Q: The target is a TonB C-terminal domain-containing protein from Sunxiuqinia, and the binder is a nanobody, numbered sequentially along its chain.

Target sequence: MLTLNTSSAQNQKEKEETVWLIASELPNFQYKSGSSMYESFALYVQDSLRLPAPECQGKVLVSFVVEKDSTISTVEIRQGLDNCPGYDKEVRRLLQSMPAWTPGKNNGETVRFSMRMPIIFQLKP

Starting binder: QVKLQQSGGGLVQPGGSLRLSCAASESIDGLIRMGWYRQAPGNQRELVATILFDGVTLYADSVKGRFTISRDNAKNTVYLQMNNLEPGDTAVYYCNLVAFLVGFRVGDYWGQGTQVTVSS

This is the structural model for those sequences.
Amino acid sequence: MLTLNTSSAQNQKEKEETVWLIASELPNFQYKSGSSMYESFALYVQDSLRLPAPECQGKVLVSFVVEKDSTISTVEIRQGLDNCPGYDKEVRRLLQSMPAWTPGKNNGETVRFSMRMPIIFQLKP
Amino acid sequence: QVKLQQSGGGLVQPGGSLRLSCAASESIDGLIRMGWYRQAPGNQRELVATILFDGVTLYADSVKGRFTISRDNAKNTVYLQMNNLEPGDTAVYYCNLVAFLVGFRVGDYWGQGTQVTVSS
């Protein structure tokens, strides 16, 4: 039934394969007392991060897809930290461990959405 | 604290063009995105165009092909070139900047707004 109906399955597959970077409603993530998806994400990172040793400073750029079924896929480290062993692995771990997200919508229709985030590491003063 | 200063806007006839500018008071290391929203009277604010930290640009369907967003990183400024304007583009346009900050905090900054009016 699913992908076997050529016309209907092709339309569904094309729709499901599209990954959006902008939508009428962004994916949402509620974690603790975060007042926005971004604050919830930041709180999750703060709680879940296990900093590798030795500690480094820098920016890690990541992306991941919030799927229509609320799961996370396609976790990518788009820019890692040079000469900082373990940071990319740890960032991948914490992203893959996130609780479920609320999928984004475009004009009322649930979409696959690519989230793109920087994570800033700073040495403690 | 980052401040966003908008300029541009005004009254223009259908088919005309305008360029909006939004200057951030300082560079932001953890930039997630900058973009433009608009709000017409009686409507909810809607996203118009966005430019992500990696340079990818995205547009609402209603403005695709007519509007172009760009960024000058040296000036910490984002621009919205609006061509072939239509009466439906009439709105207050707001610049927005979202960043992930040190200490696992979020910066969500808005410009003051600028009126765009498309009227014959």
């Amino acid at each position: 039934m699913l992908t076997l109906n050529t016309s209907s399955a092709q339309n569904q597959k094309e729709k499901e394969e599209t990954v959006w970077l902008i939508a009428s409603e962004l994916p949402n993530f509620q974690y603790k007392s975060g007042s926005s998806m971004y604050e919830s994400f930041a709180l999750y990172v703060q709680d879940s991060l296990r900093l590798p040793a030795p500690e480094c400073q820098g920016k890690v750029l990541v992306s991941f897809v919030v799927e229509k079924d609320s799961t996370i896929s396609t976790v990518e480290i788009r820019q890692g930290l040079d000469n900082c062993p373990g940071y990319d692995k740890e960032v991948r771990r914490l992203l893959q461990s996130m609780p479920a997200w609320t999928p984004g919508k475009n004009n009322g229709e649930t979409v696959r959405f690519s989230m793109r985030m920087p994570i800033i590491f700073q040495l403690k003063p | 604290q980052v401040k966003l200063q908008q300029s541009g806007g005004g009254l223009v006839q259908p088919g005309g063009s305008l360029r909006l500018s939004c200057a951030a008071s300082e560079s932001i290391d953890g930039l997630i995105r900058m973009g433009w929203y608009r709000q017409a009277p009686g409507n909810q604010r809607e996203l118009v165009a966005t430019i992500l930290f990696d340079g990818v640009t995205l547009y609402a369907d209603s403005v695709k092909g007519r509007f172009t967003i760009s960024r000058d990183n040296a000036k910490n400024t984002v621009y919205l070139q609006m061509n072939n304007l239509e009466p439906g583009d009439t709105a207050v346009y707001y610049c927005n900047l979202v960043a992930f900050l040190v200490g696992f905090r979020v910066g969500d900054y808005w410009g003051q707004g600028t009126q765009v009016t498309v009227s014959s």

A: Every structure and outcome here is a computed prediction, untested by experiment.

Q: With G30Q+L58F+V106I, is the binder predicted to hold the target more firmly?

A: No, less firmly. Beforehand, G30 in CDR1 grazes target P118 and I120, L58 in CDR2 rests on target L21 and I22, and V106 in CDR3 meets target Y38 and E39. All three replacements add bulk, but the variant has no reliable pose to show which matters. The starting binder remains the working design.

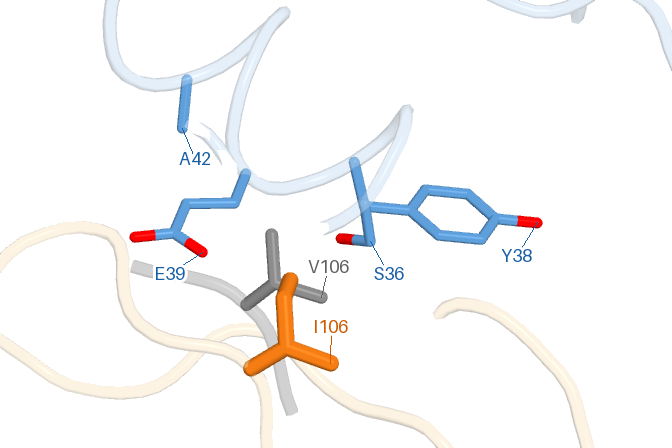
V106I near target Y38 and E39, with the old side chain gray, the new one orange and target residues blue. Throughout, dashed lines are the polar contacts of just the one model drawn; the text goes by what most predictions agree on, which may be fewer bonds.

Q: Does V56I weaken or strengthen the predicted grip?

A: It strengthens it. In CDR2, V56 only brushes target L21 and R116. Isoleucine, one carbon larger, settles against target L21 and I22, although binder L58 loses its contact with L21. Better coverage of this hydrophobic patch may explain the gain. V56I joins the working design.

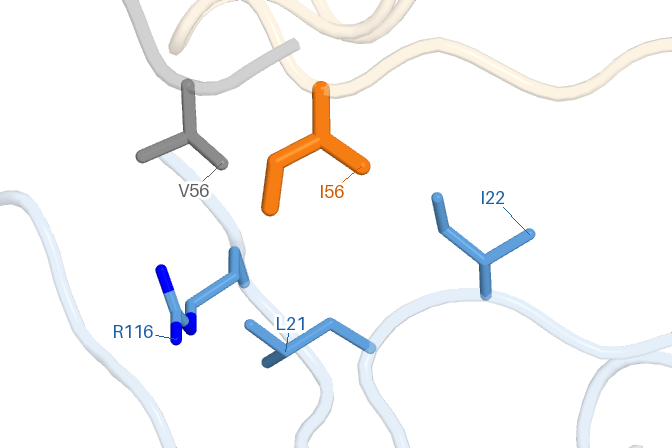
V56I beside target L21, I22 and R116.

Q: Describe the change in predicted affinity from G30A+I56G+F104L.

A: It falls sharply, and the replacements are dropped. G30 contributes little contact, but I56 covers target L21 and I22, and F104 in CDR3 lies against target V45, Q46 and L49. Shrinking both hydrophobic side chains could be costly, though no dependable pose emerges and the effects cannot be separated.

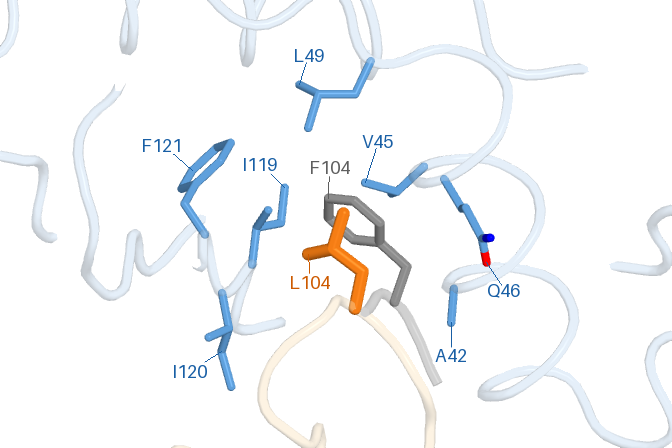
F104L near target V45, Q46 and L49.

Q: Is predicted binding gained or reduced with F53M?

A: Reduced, so F53 stays. This CDR2 ring lies against target L61, R116, M117 and P118. Methionine leaves the pose uncertain. It is also hydrophobic, but its flexible chain probably substitutes poorly for a flat, rigid ring.

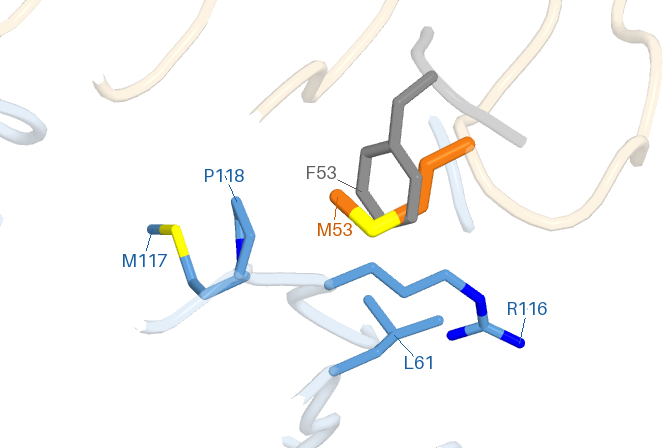
F53M beside target L61, R116, M117 and P118.

Q: Is I56T+V102Y+D108E worth making?

A: Probably, yes: a large gain in binding is predicted. In CDR3, V102 touches only target Q122, whereas tyrosine also reaches I120. D108 has no steady partner, while the longer glutamate hydrogen-bonds to target S36. T56 gives up isoleucine's contacts, so those are not essential.

The pose also shifts. In CDR1, D29 loses its salt bridge and backbone hydrogen bond to target K59, while L31 comes to rest on target K59 and P118. This trial cannot divide the credit, and all three replacements enter the working design.

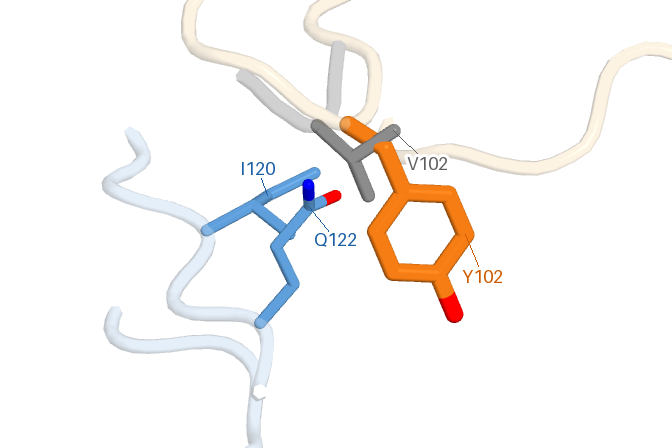
V102Y beside target I120 and Q122.

Q: Good or bad for predicted binding: G103N?

A: Very bad, so it is rejected. G103 in CDR3 skims target Q46 and Q122, and asparagine skims only Q122. The binder shifts, with L31 leaving target K59 and P118 and F53 leaving target Y38, despite new contacts elsewhere. The loop may need glycine's small size or backbone freedom.

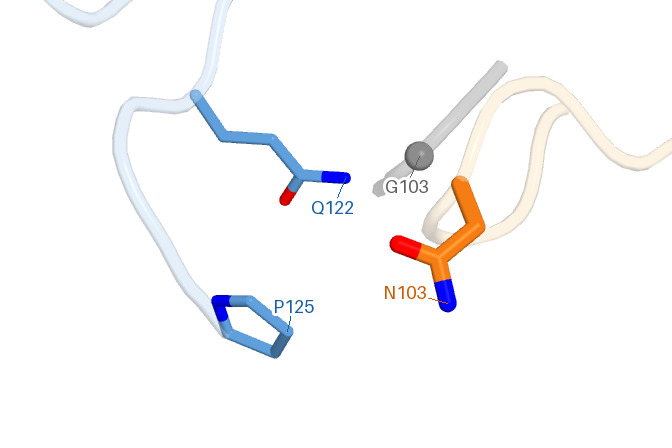
G103N near target Q122 and P125.

Q: With G103K, would the modelled hold be firmer?

A: No, much less firm. Lysine touches target Q46 and Q122 as faintly as glycine does, yet the pose moves and binder L31 and F53 lose those same contacts. Two different side chains causing similar trouble suggests that having one at all is the problem. G103 stays.

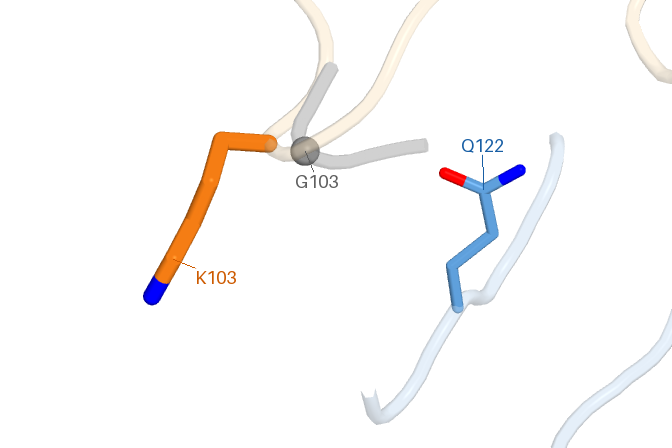
G103K near target Q122.

Q: Does T57K+L101S weaken or strengthen the predicted grip?

A: It strengthens it. Position 57 in CDR2 has no steady target contact either way, and position 101 in CDR3 only grazes target I120 as leucine or serine. Elsewhere, binder Y102 and F104 both gain contact with target L123, while L31 loses target P118. The benefit may be indirect, through the way CDR3 settles. Both replacements join the working design.

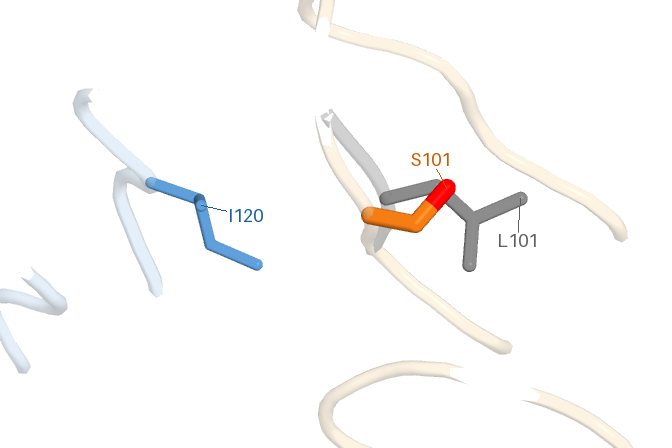
L101S beside target I120.

Q: What happens to predicted affinity with Y102F?

A: It drops steeply, so Y102 stays. Tyrosine now lies along the target's C-terminal Q122, L123, K124 and P125, whereas phenylalanine keeps only Q122. The sole chemical difference is the hydroxyl, whose reach or polarity may hold the ring there, although no specific hydrogen bond is evident.

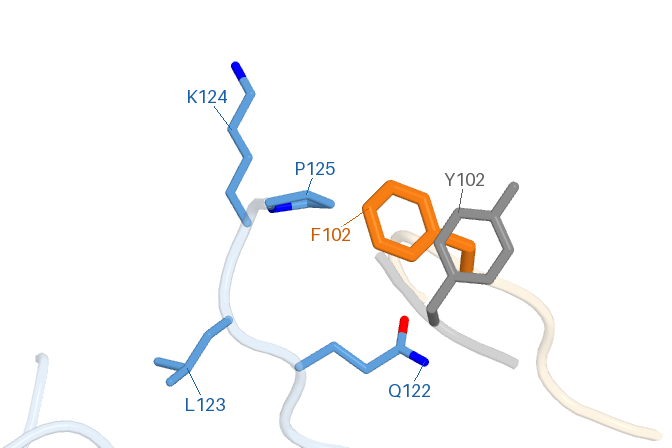
Y102F beside target Q122, L123, K124 and P125.

Q: Is predicted binding gained or reduced with F100R+S101W+G103L?

A: Greatly reduced, and none is kept. In the working design, F100 in CDR3 nestles against target Y38, F41 and P118, S101 brushes target I120, and G103 forms a backbone-to-backbone hydrogen bond with target Q122. The variant has no credible pose. Putting a charge into a hydrophobic cluster, adding a bulky ring and losing glycine could each contribute.

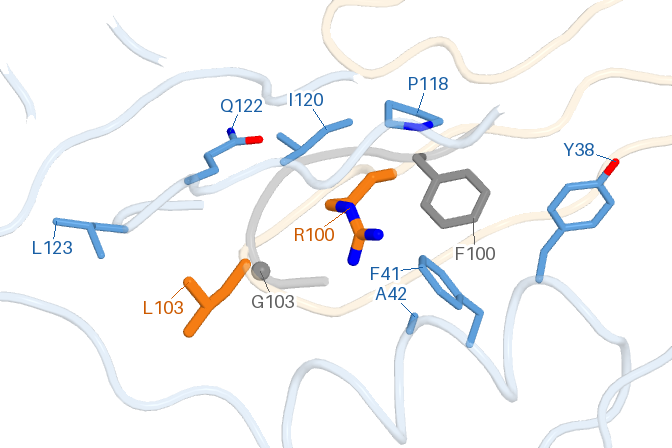
F100R and G103L with target Y38, F41, P118 and Q122.

Q: Would L52P be worthwhile?

A: Probably not, as binding is predicted to fall a long way. L52 in CDR2 leans on target R116, and with proline the binder cannot be placed reliably. Proline restricts the backbone and lacks an amide hydrogen, so it may distort the loop carrying F53. L52 stays.

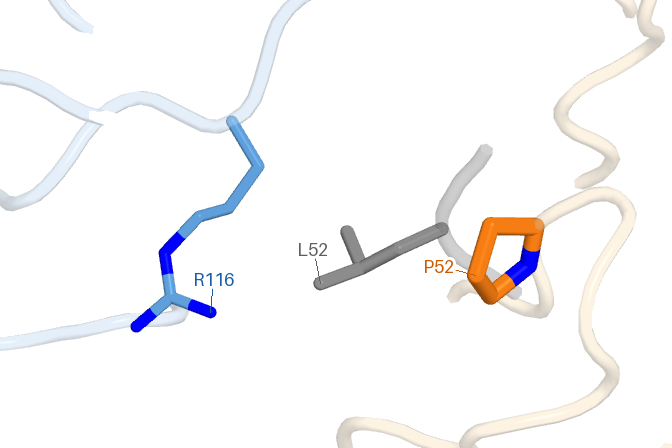
L52P near target R116, with the variant laid onto the earlier design's pose.

Q: Is E108D good or bad for predicted binding?

A: Very bad, so E108 is retained. Glutamate hydrogen-bonds to target S36, while aspartate yields no trustworthy pose. The charge is the same, which suggests that the extra methylene is needed to reach S36. This reversal also supports a role for D108E in the earlier gain.

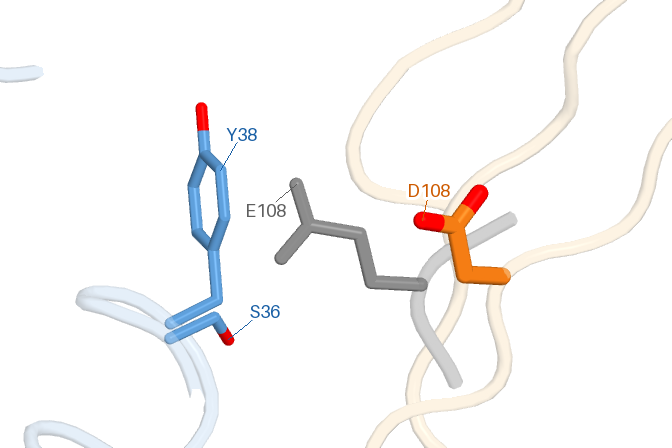
E108D near target S36 and Y38.

Q: With V106R, is the binder expected to hold on more firmly?

A: No, far less firmly. Valine sits against target Y38 and E39. Arginine touches E39 and A42 instead, with no salt bridge evident despite the opposite charge on E39. Binder F100 also loses target F41, and Y102 loses target L123 while gaining I120. A long, charged side chain seems to unsettle the surrounding packing, and V106 stays.

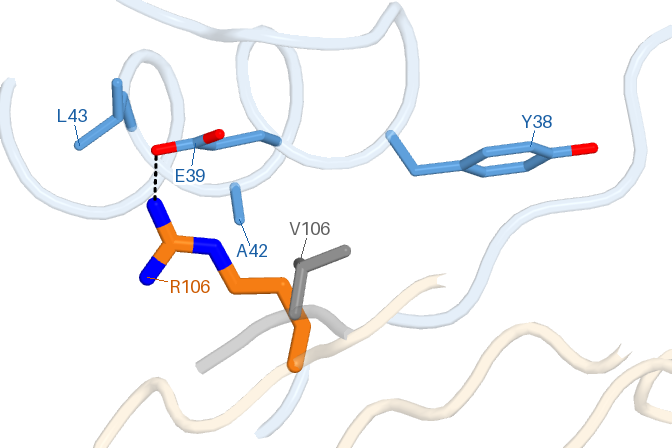
V106R beside target Y38, E39 and A42.

Q: Does F100L+F104Y weaken or strengthen the modelled grip?

A: It weakens it greatly, so both phenylalanines remain. F100 contacts target Y38, F41 and P118, and F104 contacts target V45, Q46, L49 and L123. Leucine removes an aromatic face, while tyrosine brings a hydroxyl to a mostly nonpolar patch. Either could be responsible, and the variant's pose is too uncertain to tell.

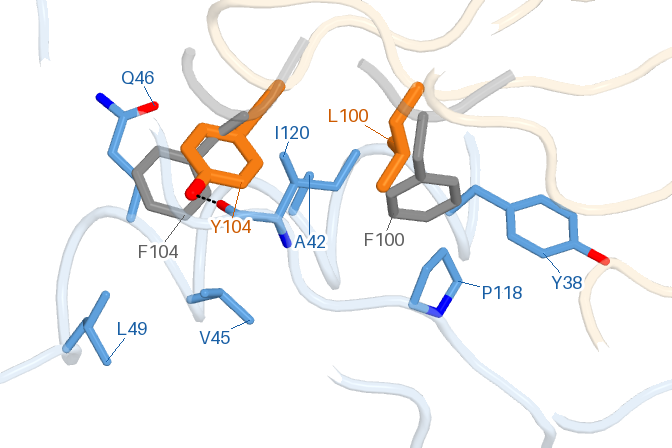
F104Y and F100L with target Y38, V45, L49 and P118.

Q: Describe the effect of V98W on predicted affinity.

A: It falls heavily, so V98 is kept. This CDR3 valine touches target Y38. Tryptophan touches both Y38 and S36, but the binder moves. In its framework, E46 loses contact with target S24, and L47 loses its backbone hydrogen bond to that residue. Binder D29 regains a hydrogen bond to target K59 as L31 leaves it. The large ring probably pushes the binder out of position.

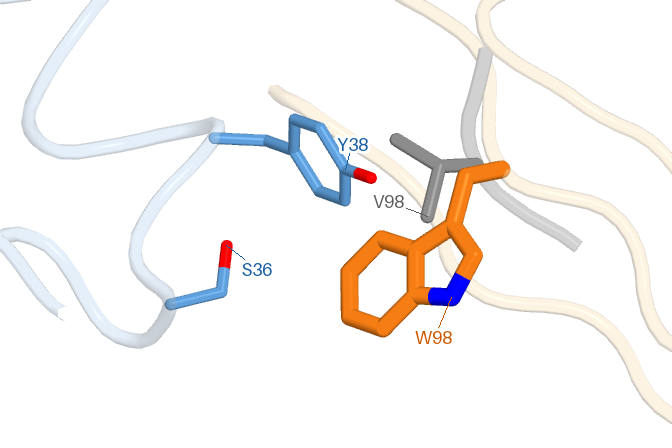
V98W beside target S36 and Y38.

Q: Is predicted binding gained or reduced with S101N?

A: Neither; it is essentially unchanged. Both small polar side chains merely brush target I120, which may explain the tolerance. Binder F104 loses target L123 without evident cost. The working design keeps S101.

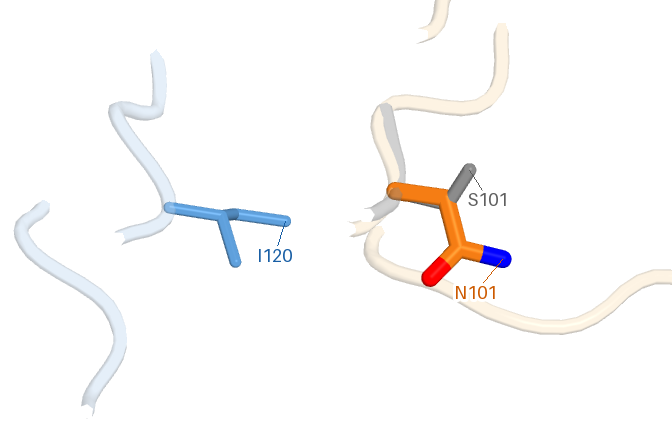
S101N beside target I120.

Q: Is L31I+R33E+Y102V worth making?

A: Probably not: a large loss of binding is predicted. In CDR1, L31 rests on target K59 and I120, and R33 both lies against and hydrogen-bonds to target Y38. The replacements reshape the first, reverse the charge of the second and remove the Y102 ring from target Q122 through P125. No convincing pose results, so the blame cannot be assigned. None is kept.

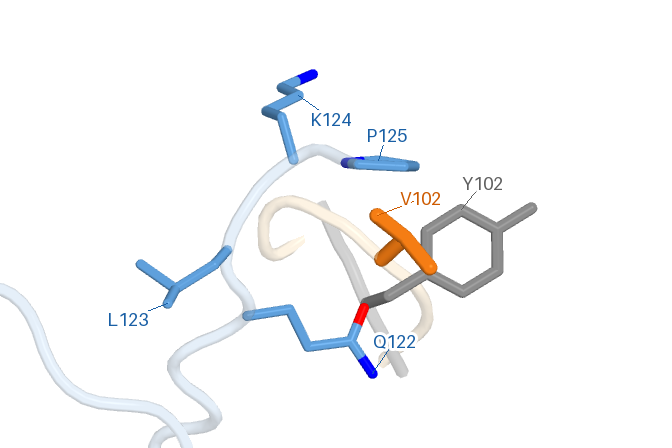
Y102V beside target Q122, L123, K124 and P125.

Q: Which design is best overall?

A: The working design from trial 8, carrying V56T+T57K+L101S+V102Y+D108E relative to the start. It is predicted to bind far better than the starting binder, and its interface is modelled with confidence.

Final binder: QVKLQQSGGGLVQPGGSLRLSCAASESIDGLIRMGWYRQAPGNQRELVATILFDGTKLYADSVKGRFTISRDNAKNTVYLQMNNLEPGDTAVYYCNLVAFSYGFRVGEYWGQGTQVTVSS

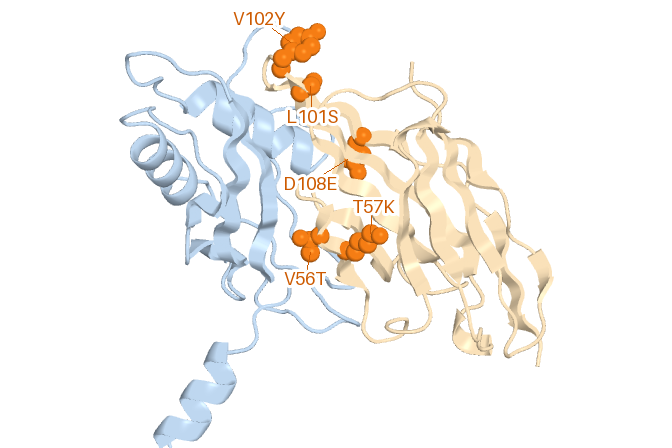
The whole final complex, with the target pale blue, the binder pale orange and side chains that differ from the start as orange spheres.

Q: What does this target want from a binder?

A: The predictions favor aromatic rings on its hydrophobic surfaces: binder F53 on target Y38, M117 and P118, F100 on target Y38, F41 and P118, and F104 on target V45 and L49. The evidence for F100 and F104 comes only from contacts and combined replacements. Target Y38 is a hub, also met by binder R33 and the compact valines at 98 and 106.

Single replacements point to tyrosine at binder position 102 along the target's C-terminus, glycine at 103 against target Q122, glutamate at 108 to reach target S36, and leucine at 52 by target R116. Binder L47 and L58 cover target I22, with L47 also bonding to the backbone of target S24. Position 101 accepts either serine or asparagine.

The predictions argue against bulk at binder positions 98 and 106, a side chain at 103, proline at 52, and even conservative replacements of F53, Y102 or E108.